A binder for this site on 4-carboxymuconolactone decarboxylase from Hyphomicrobiales faces a problem of mixed chemistry. The surface is largely helical, with aromatic and aliphatic side chains lying among acidic, basic and amide groups. Covering the nonpolar parts can favor association, but any polar group buried along the way gives up its water and needs a partner in return. The binder is a nanobody of 122 residues, numbered sequentially along the chain and not by an antibody convention. All structures and binding effects described here are model predictions, not experimental findings.

Target sequence: MRRLIGENNYRERSEHVRSFGAELQEVAEQFVFEEVWMREGLDWRSRSLLCLGALTARGMWRPLRLHLHGAFNNGLTETEIREAIIHLAVYCGFPNASEANHVVEQVLAERRRPEPDAKE

Starting nanobody sequence: EVQLQASGGGLVQAGGSLRLSCAASGSKYPINLMAWYRQSPGKERELVAKSVSGKLYYADSVKGRFTISNDAAKNTVDLQMNSLKPEDTAVYYCNAAWLASDDGLYTPNQVWGQGTQVTVSS

Predicted starting complex, target first:
């Protein structure tokens, strides 16, 4: 029997063996990472900028926070992020751009904060 | 933050061998990709070899001479370089990438190591 996706669900346990979302995670690893982001035609800095734009335009602030961490790791600078949000105000409106700024402030604080013992 | 520690560079005669090693630390996510790139003076950084979820890929210029191996449990990737040529002289950089998946969203991230010099003398 072929188990291309769910192969690690032989033992169902909620916290250590298999979460409810394990199959979606496997799809994401295959599609998002290997089939889309690994494509050579657009670099990861540019892909991150597209994500910031789309998420700001749609007002998806929790996902925007995660993608801002990714954007910094993928080589975007604080200055480039600031310029991107200024640019987005023209096309997404100032309220969305202002909220995106608040999310950036949160992300910058998170990246400067020493790791708490409980989170390790 | 994820940090990469690379080692193993140096000077070697043409035809010789070197082994590079790179270890990732500080990641709260599984590392999905580990790779070696190199850069010669005046040239752009180029891929040498990568491991993506266990699949191995090599640049044409190193196929048959270089072998990449990864240990996902230790988050390490090694590059065995055999039959070295003067053209392999470069700074070699380790690269790692992972998929962050908090709150049901999926975001690829990457990090680069500091680089290690490999010099192949004639």
């Amino acid at each position: 029997m072929r188990r291309l996706i769910g192969e690690n669900n032989y033992r169902e346990r909620s916290e250590h063996v298999r979460s409810f979302g394990a199959e979606l995670q496997e799809v994401a690893e295959q599609f998002v990472f290997e089939e889309v982001w690994m494509r050579e035609g657009l670099d990861w800095r540019s892909r991150s900028l597209l994500c910031l734009g789309a998420l700001t335009a749609r007002g998806m602030w929790r996902p925007l926070r995660l993608h801002l961490h990714g954007a910094f790791n993928n080589g975007l600078t604080e200055t480039e992020i600031r310029e991107a949000i200024i640019h987005l105000a023209v096309y997404c409106g100032f309220p969305n751009a202002s909220e995106a700024n608040h999310v950036v402030e949160q992300v910058l604080a998170e990246r400067r904060r020493p790791e708490p013992d409980a989170k390790e | 933050e994820v940090q990469l520690q690379a080692s193993g560079g140096g000077l070697v005669q043409a035809g010789g061998s070197l082994r590079l090693s790179c270890a990732a630390s500080g990641s709260k996510y599984p590392i999905n990709l580990m790779a070696w790139y190199r850069q010669s003076p005046g040239k752009e950084r180029e891929l040498v070899a990568k491991s993506v979820s266990g699949k191995l890929y090599y640049a044409d210029s190193v196929k048959g001479r270089f072998t990449i191996s990864n240990d996902a449990a230790k988050n390490t990737v090694d590059l065995q370089m055999n039959s070295l040529k003067p053209e392999d002289t470069a700074v070699y950089y380790c690269n790692a990438a992972w998929l962050a998946s908090d709150d049901g969203l999926y975001t690829p991230n990457q990090v680069w190591g500091q680089g290690t010099q490999v010099t192949v003398s004639s």

In the starting complex, N32 and L33 of CDR1 rest against the target's F33, while S53 and K55 of CDR2 engage the target's E34. CDR3 supplies most of the interface, reaching from the target's Q25 and A28 across W37 and W44 to the stretch between R62 and N74. Each design mutates the baseline, the best sequence so far, and is compared with it.

The first design combines S to K at position 53 with T to K at position 107, and the predicted verdict is a large impairment. In the baseline, S53 hydrogen-bonds to the target's E34, and T107 lies against its L66 and H67, hydrogen-bonding to the histidine. The variant cannot be placed reliably, so its contacts are unknown. Two long, charged side chains may be hard to accommodate where small hydroxyl groups sat.

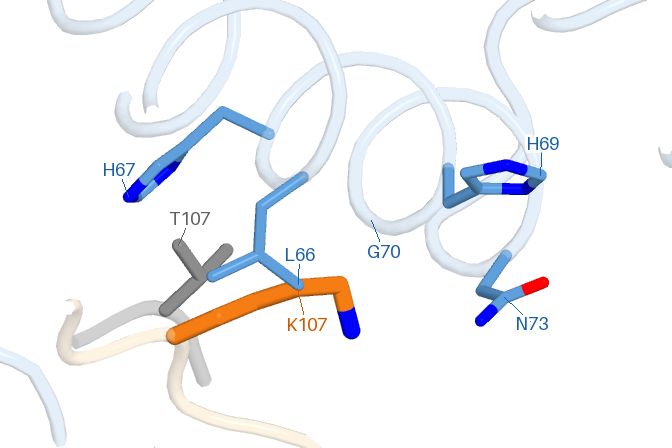
T to K at position 107 beside the target's L66, H67 and G70, with the old side chain gray, the new one orange and target residues blue. In every panel, a dashed line is a polar contact in that particular model; a bond that most other predictions lack is treated as absent in the text.

If A to T at position 100 is made, the binder is expected to bind about equally well. The CDR3 alanine rests on the target's L66, which threonine only grazes. As the binder shifts, its L99 gains the target's F33, but its S53 loses the hydrogen bond to E34 and other packing loosens. The changes appear to cancel, and the baseline stands.

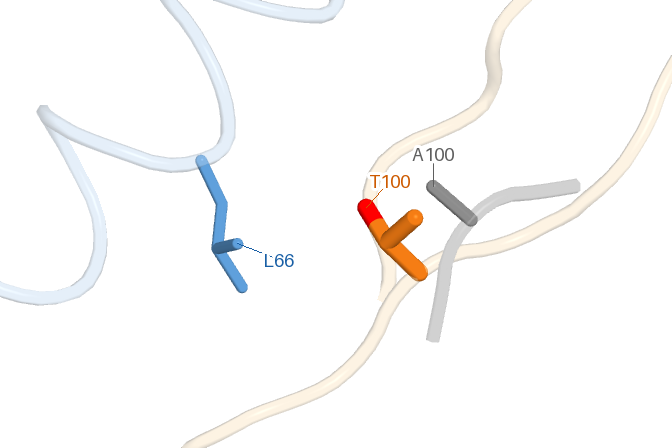
A to T at position 100 beside the target's L66.

Pairing Y to N at position 106 with T to I at position 107 brings a predicted loss in complex formation. The mutations remove a CDR3 ring that covers the target's Q25 and A28 and the hydroxyl that bonds to its H67. Either removal could matter, but no dependable structure emerges to distinguish them.

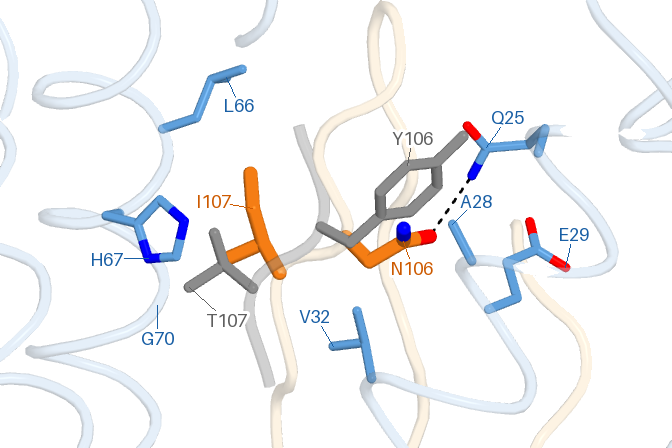
Y to N at position 106 and T to I at position 107, with the target's Q25, A28, L66 and H67.

In the model, the design carrying Y to I at position 106 and N to Q at position 109 binds less favorably than the baseline. Isoleucine keeps nonpolar character near the target's Q25 and A28 but lacks a flat ring, and glutamine lengthens the amide that hydrogen-bonds to its N73. The resulting geometry is uncertain, and neither mutation can be blamed individually.

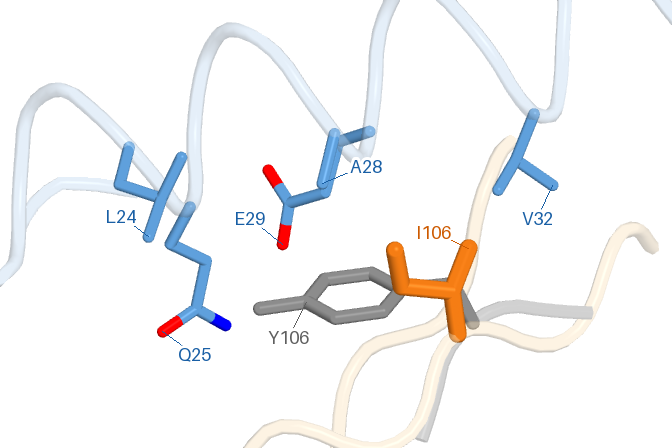
Y to I at position 106 near the target's Q25, A28 and V32.

With L to R at position 99 and A to V at position 100, the nanobody is predicted to bind far less tightly. These CDR3 residues originally touch the target's A28 and E29 and its L66, respectively. Arginine might pair with E29, but the model finds no convincing arrangement, perhaps because added charge and bulk disturb the loop's fit.

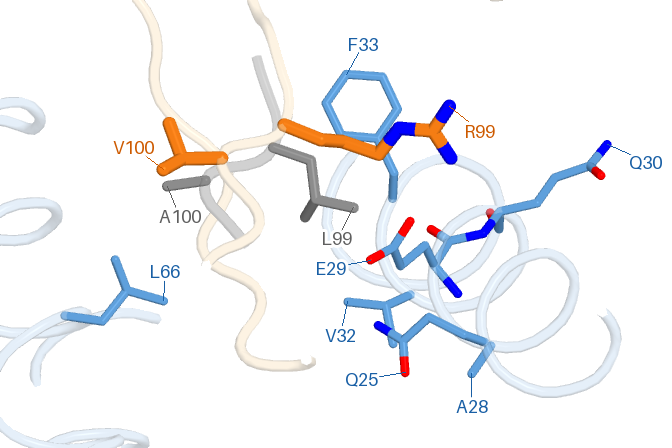
L to R at position 99 and A to V at position 100, with the target's A28, E29 and L66.

The calculations indicate that L to A at position 33, together with P to I at position 108, is roughly neutral. In CDR1, alanine keeps contact with the target's F33 but loses M38. In CDR3, isoleucine gives up the target's V32 while retaining its aromatic cluster of F33, W37 and W44 and a backbone hydrogen bond to N74. New packing by the binder's V52 and L99 may offset losses that include the T107 hydrogen bond. The shifted design is not retained.

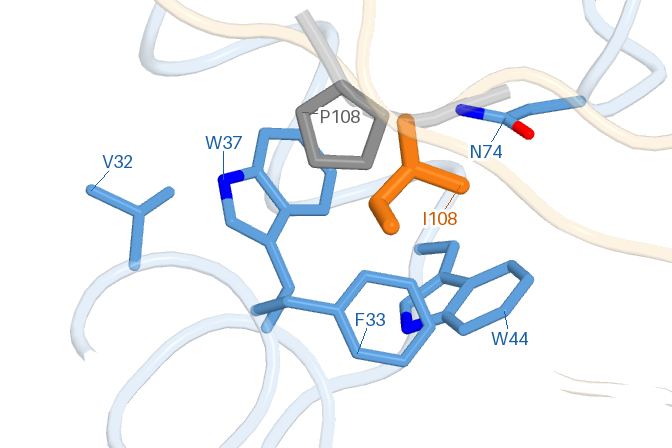
P to I at position 108 among the target's F33, W37 and W44.

If Y to R at position 29 and P to V at position 108 are introduced, the predicted verdict is improvement. The CDR1 tyrosine has no lasting target contact, and arginine merely brushes the target's E29. Valine, like isoleucine, loses the target's V32 but keeps the aromatic cluster and the backbone bond to N74. The binder resettles, bringing its L99, L105 and Y106 against the target's F33, M60 and E29, respectively, while T107 again loses its hydrogen bond. A compact nonpolar side chain plausibly suits the cluster, although the credit cannot be divided. Both mutations enter the baseline.

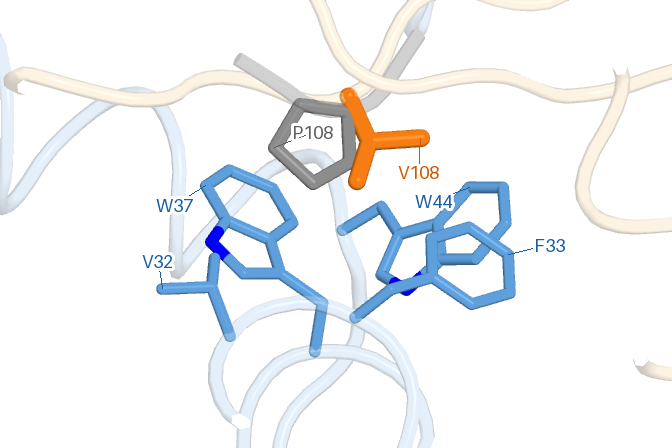
P to V at position 108 among the target's F33, W37 and W44.

If L to Y at position 33 is made alone, the binder is expected to bind worse. Tyrosine touches the same target residues as leucine, F33 and M38, so the contacts do not explain the decline. The binder does move, which may reflect limited room for the ring.

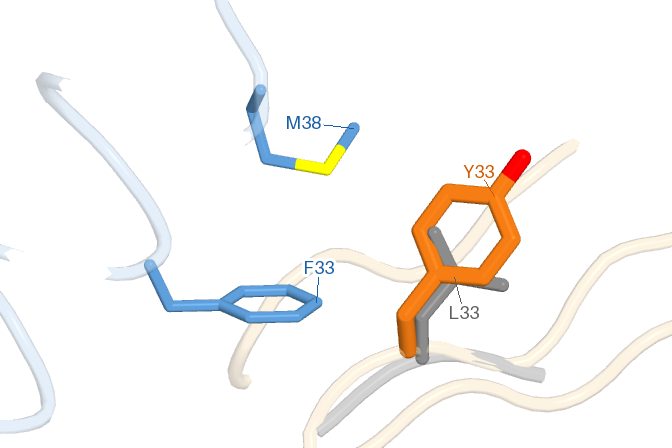
L to Y at position 33 beside the target's F33 and M38.

For D to E at position 102, the computed consequence is essentially no difference. In the current baseline, this CDR3 aspartate forms a salt bridge with the target's R62. Glutamate loses the bridge but extends along R62, P63 and L66. Broader packing seems to compensate for the ion pair, and aspartate stays.

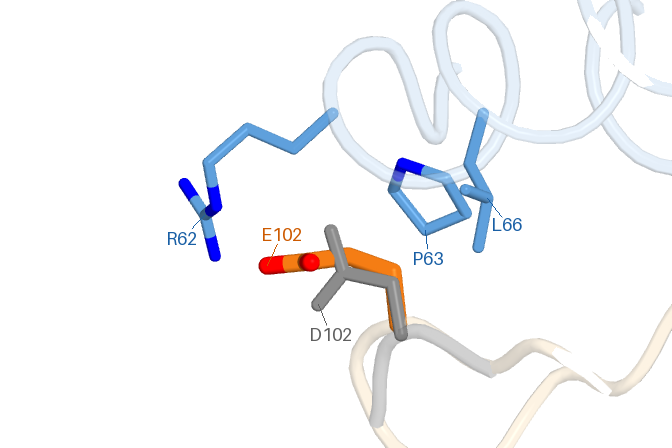
D to E at position 102 with the target's R62, P63 and L66.

The design with L to I at position 33 and L to Y at position 105 binds far less favorably in the model. The binder's L33 covers the target's F33 and M38, while L105 sits against M60 and P63 and bonds through its backbone to H67. Earlier branching at one site or a large ring at the other could spoil the fit, but no trustworthy structure is available to decide.

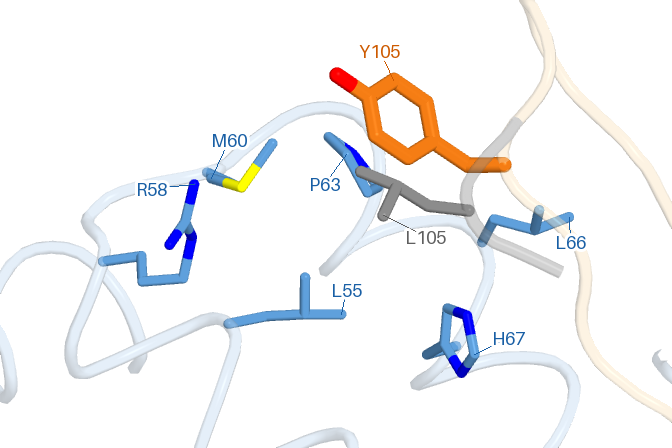
L to Y at position 105 near the target's M60, P63 and H67.

With D to N at position 102 and Y to D at position 106, the nanobody is predicted to bind less tightly. Asparagine forfeits the salt bridge and only skims the target's R62, P63 and L66. Aspartate preserves the backbone bond to H67 but abandons the tyrosine's contacts with A28, E29 and V32. Uncovering this patch and placing an acid near the target's E29 are both plausible costs.

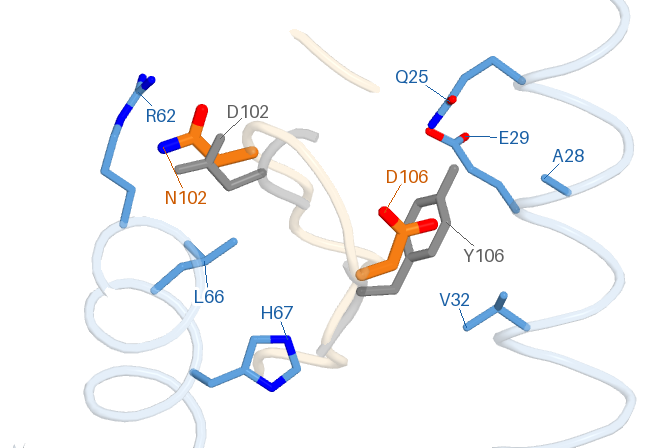
Y to D at position 106 and D to N at position 102, with the target's A28, E29, V32 and R62.

The calculations find D to Y at position 103 about neutral toward complex formation. This CDR3 aspartate also forms a salt bridge with the target's R62. Tyrosine lies against the arginine instead, and the binder's T107 regains L66. Here too, packing can apparently stand in for charge pairing. The baseline is unchanged.

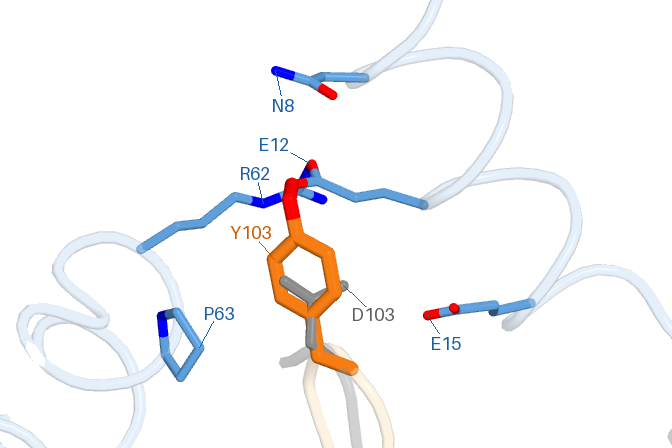
D to Y at position 103 near the target's R62 and P63.

Introducing N to G at position 32 and D to S at position 102 leads to a predicted impairment. Glycine keeps little of the CDR1 asparagine's contact with the target's F33, and the binder's L33 loses that ring too as the complex rearranges. Serine touches the target's P63 and L66 but leaves R62. Either loss could account for the result.

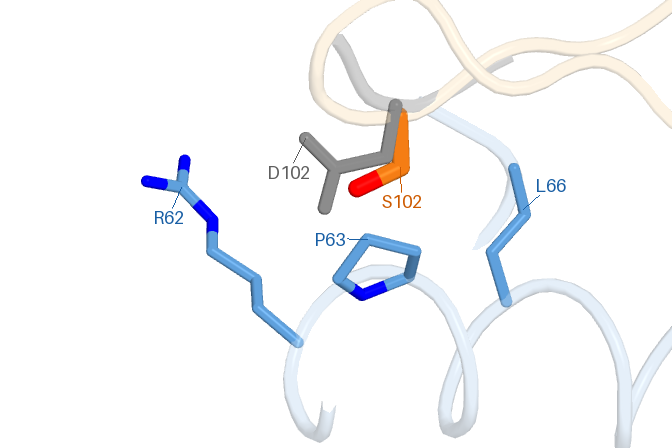
D to S at position 102 with the target's R62, P63 and L66.

If S to N at position 53 is made, the binder is expected to bind better. Serine hydrogen-bonds to the target's E34, whereas asparagine both bonds to it and rests against it, with a shift in the binder's placement. The larger amide probably covers more surface while still supplying a donor to the carboxylate. This mutation is carried forward.

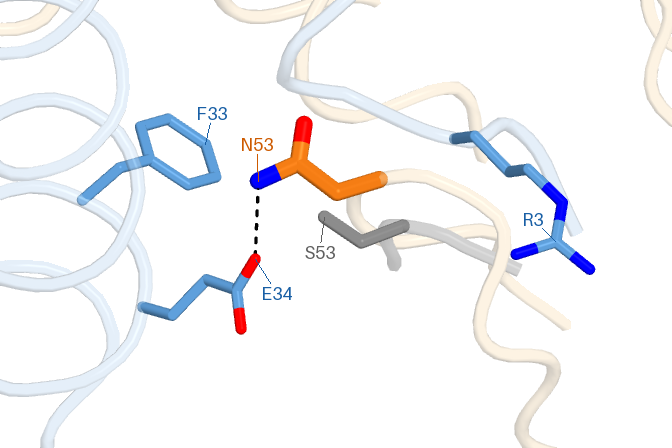
S to N at position 53 beside the target's F33 and E34.

Combining D to Q at position 102 with N to Y at position 109 yields a computed gain. Glutamine exchanges the salt bridge for packing along the target's R62, P63 and L66. Tyrosine gives up a hydrogen bond to N73 but spreads over H69, G70 and N73, and the backbone of the binder's Q110 now bonds to N73. Since glycine has no side chain, the target's G70 plausibly leaves room for a ring on the helix. The pair enters the baseline, its separate contributions unresolved.

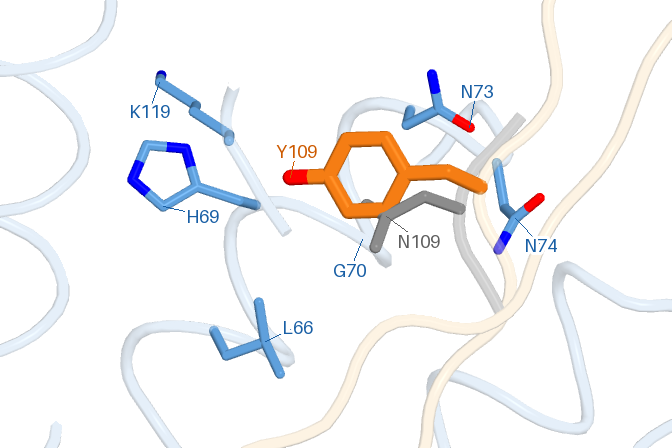
N to Y at position 109 near the target's H69, G70 and N73.

In the modelled complex, Y to F at position 109 makes binding more favorable than in the baseline. Phenylalanine keeps the tyrosine's contacts and adds the target's L66, while the binder's Y106 gains contact with E29. The hydroxyl has no evident hydrogen-bond partner on the target, so removing it may reduce the cost of burying the ring. Phenylalanine is retained.

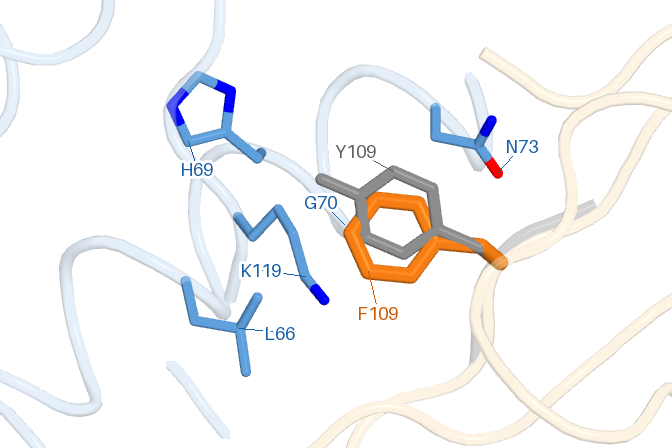
Y to F at position 109 with the target's L66, H69, G70 and N73.

With L to Y at position 33 and N to V at position 53, the nanobody is predicted to bind less tightly. Tyrosine again keeps the target's F33 and M38, but valine cannot hydrogen-bond to E34 and hardly reaches it. The binder's K50 also loses M38. Because this tyrosine is already unfavorable alone, the cost of valine remains uncertain.

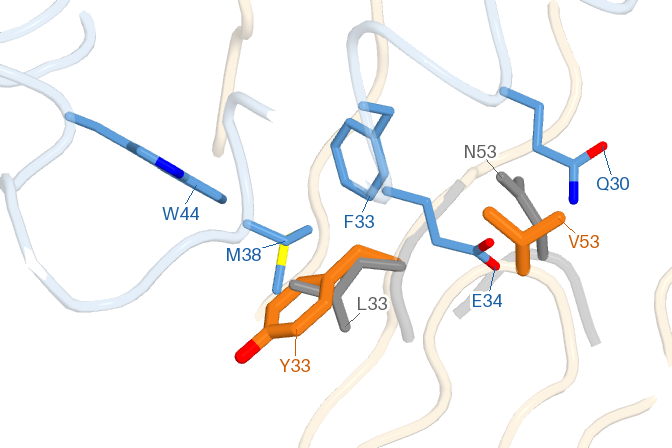
L to Y at position 33 and N to V at position 53, with the target's F33, E34 and M38.

The calculations indicate that K to E at position 28, together with T to Y at position 107, disfavors complex formation. Neither lysine nor glutamate at this CDR1 position holds a stable target contact. Tyrosine leaves the target's L66 and reaches W37, S48 and G70, hydrogen-bonding to S48, N74 and the backbone of G70 and A71. Meanwhile the binder's V52 loses M38, L99 loses F33, and L105 loses its backbone bond to H67. These losses may outweigh the new bonds, although the charge reversal could also contribute.

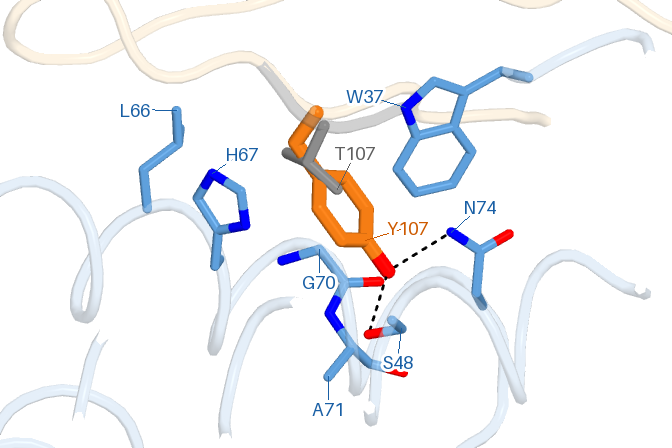
T to Y at position 107 among the target's W37, S48, G70, A71 and N74.

The best design overall therefore carries Y to R at position 29, S to N at position 53, D to Q at position 102, P to V at position 108 and N to F at position 109. It is predicted to bind far better than the starting nanobody, and its interface is modelled with confidence.

Final nanobody sequence: EVQLQASGGGLVQAGGSLRLSCAASGSKRPINLMAWYRQSPGKERELVAKSVNGKLYYADSVKGRFTISNDAAKNTVDLQMNSLKPEDTAVYYCNAAWLASQDGLYTVFQVWGQGTQVTVSS

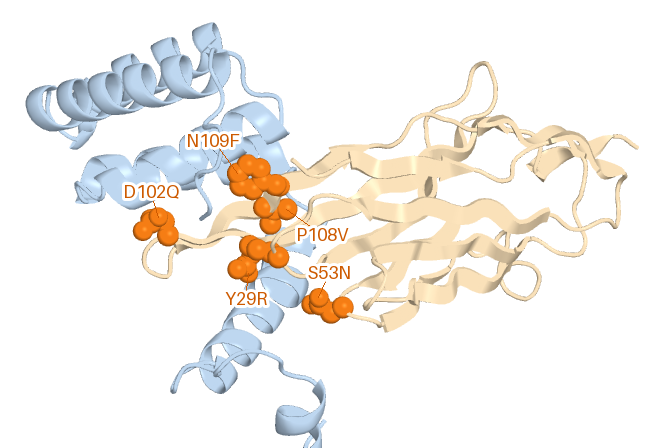
The whole final complex, with the target pale blue, the binder pale orange and side chains that differ from the start as orange spheres.

The predictions favor a binder that covers this target's nonpolar surface while keeping selected polar partners. The target's F33, W37 and W44 suit a compact aliphatic residue such as valine at binder position 108, supported by L33 and L99. The helix face around the target's G70 suits a ring at position 109, with phenylalanine preferred to tyrosine. The target's E34 is best served by asparagine at position 53, alongside the salt bridge from the binder's K55. Near the target's R62, either the acid at position 102 or that at 103 can give way to a side chain long enough to lie against the arginine.

The predictions argue against tyrosine at binder position 33. They also favor keeping L105, Y106 and T107 around the target's H67, though replacements there are tested only alongside other mutations. Added bulk or charge in this part of CDR3 is best avoided, especially where new contacts come at the expense of those that seat the rest of the binder.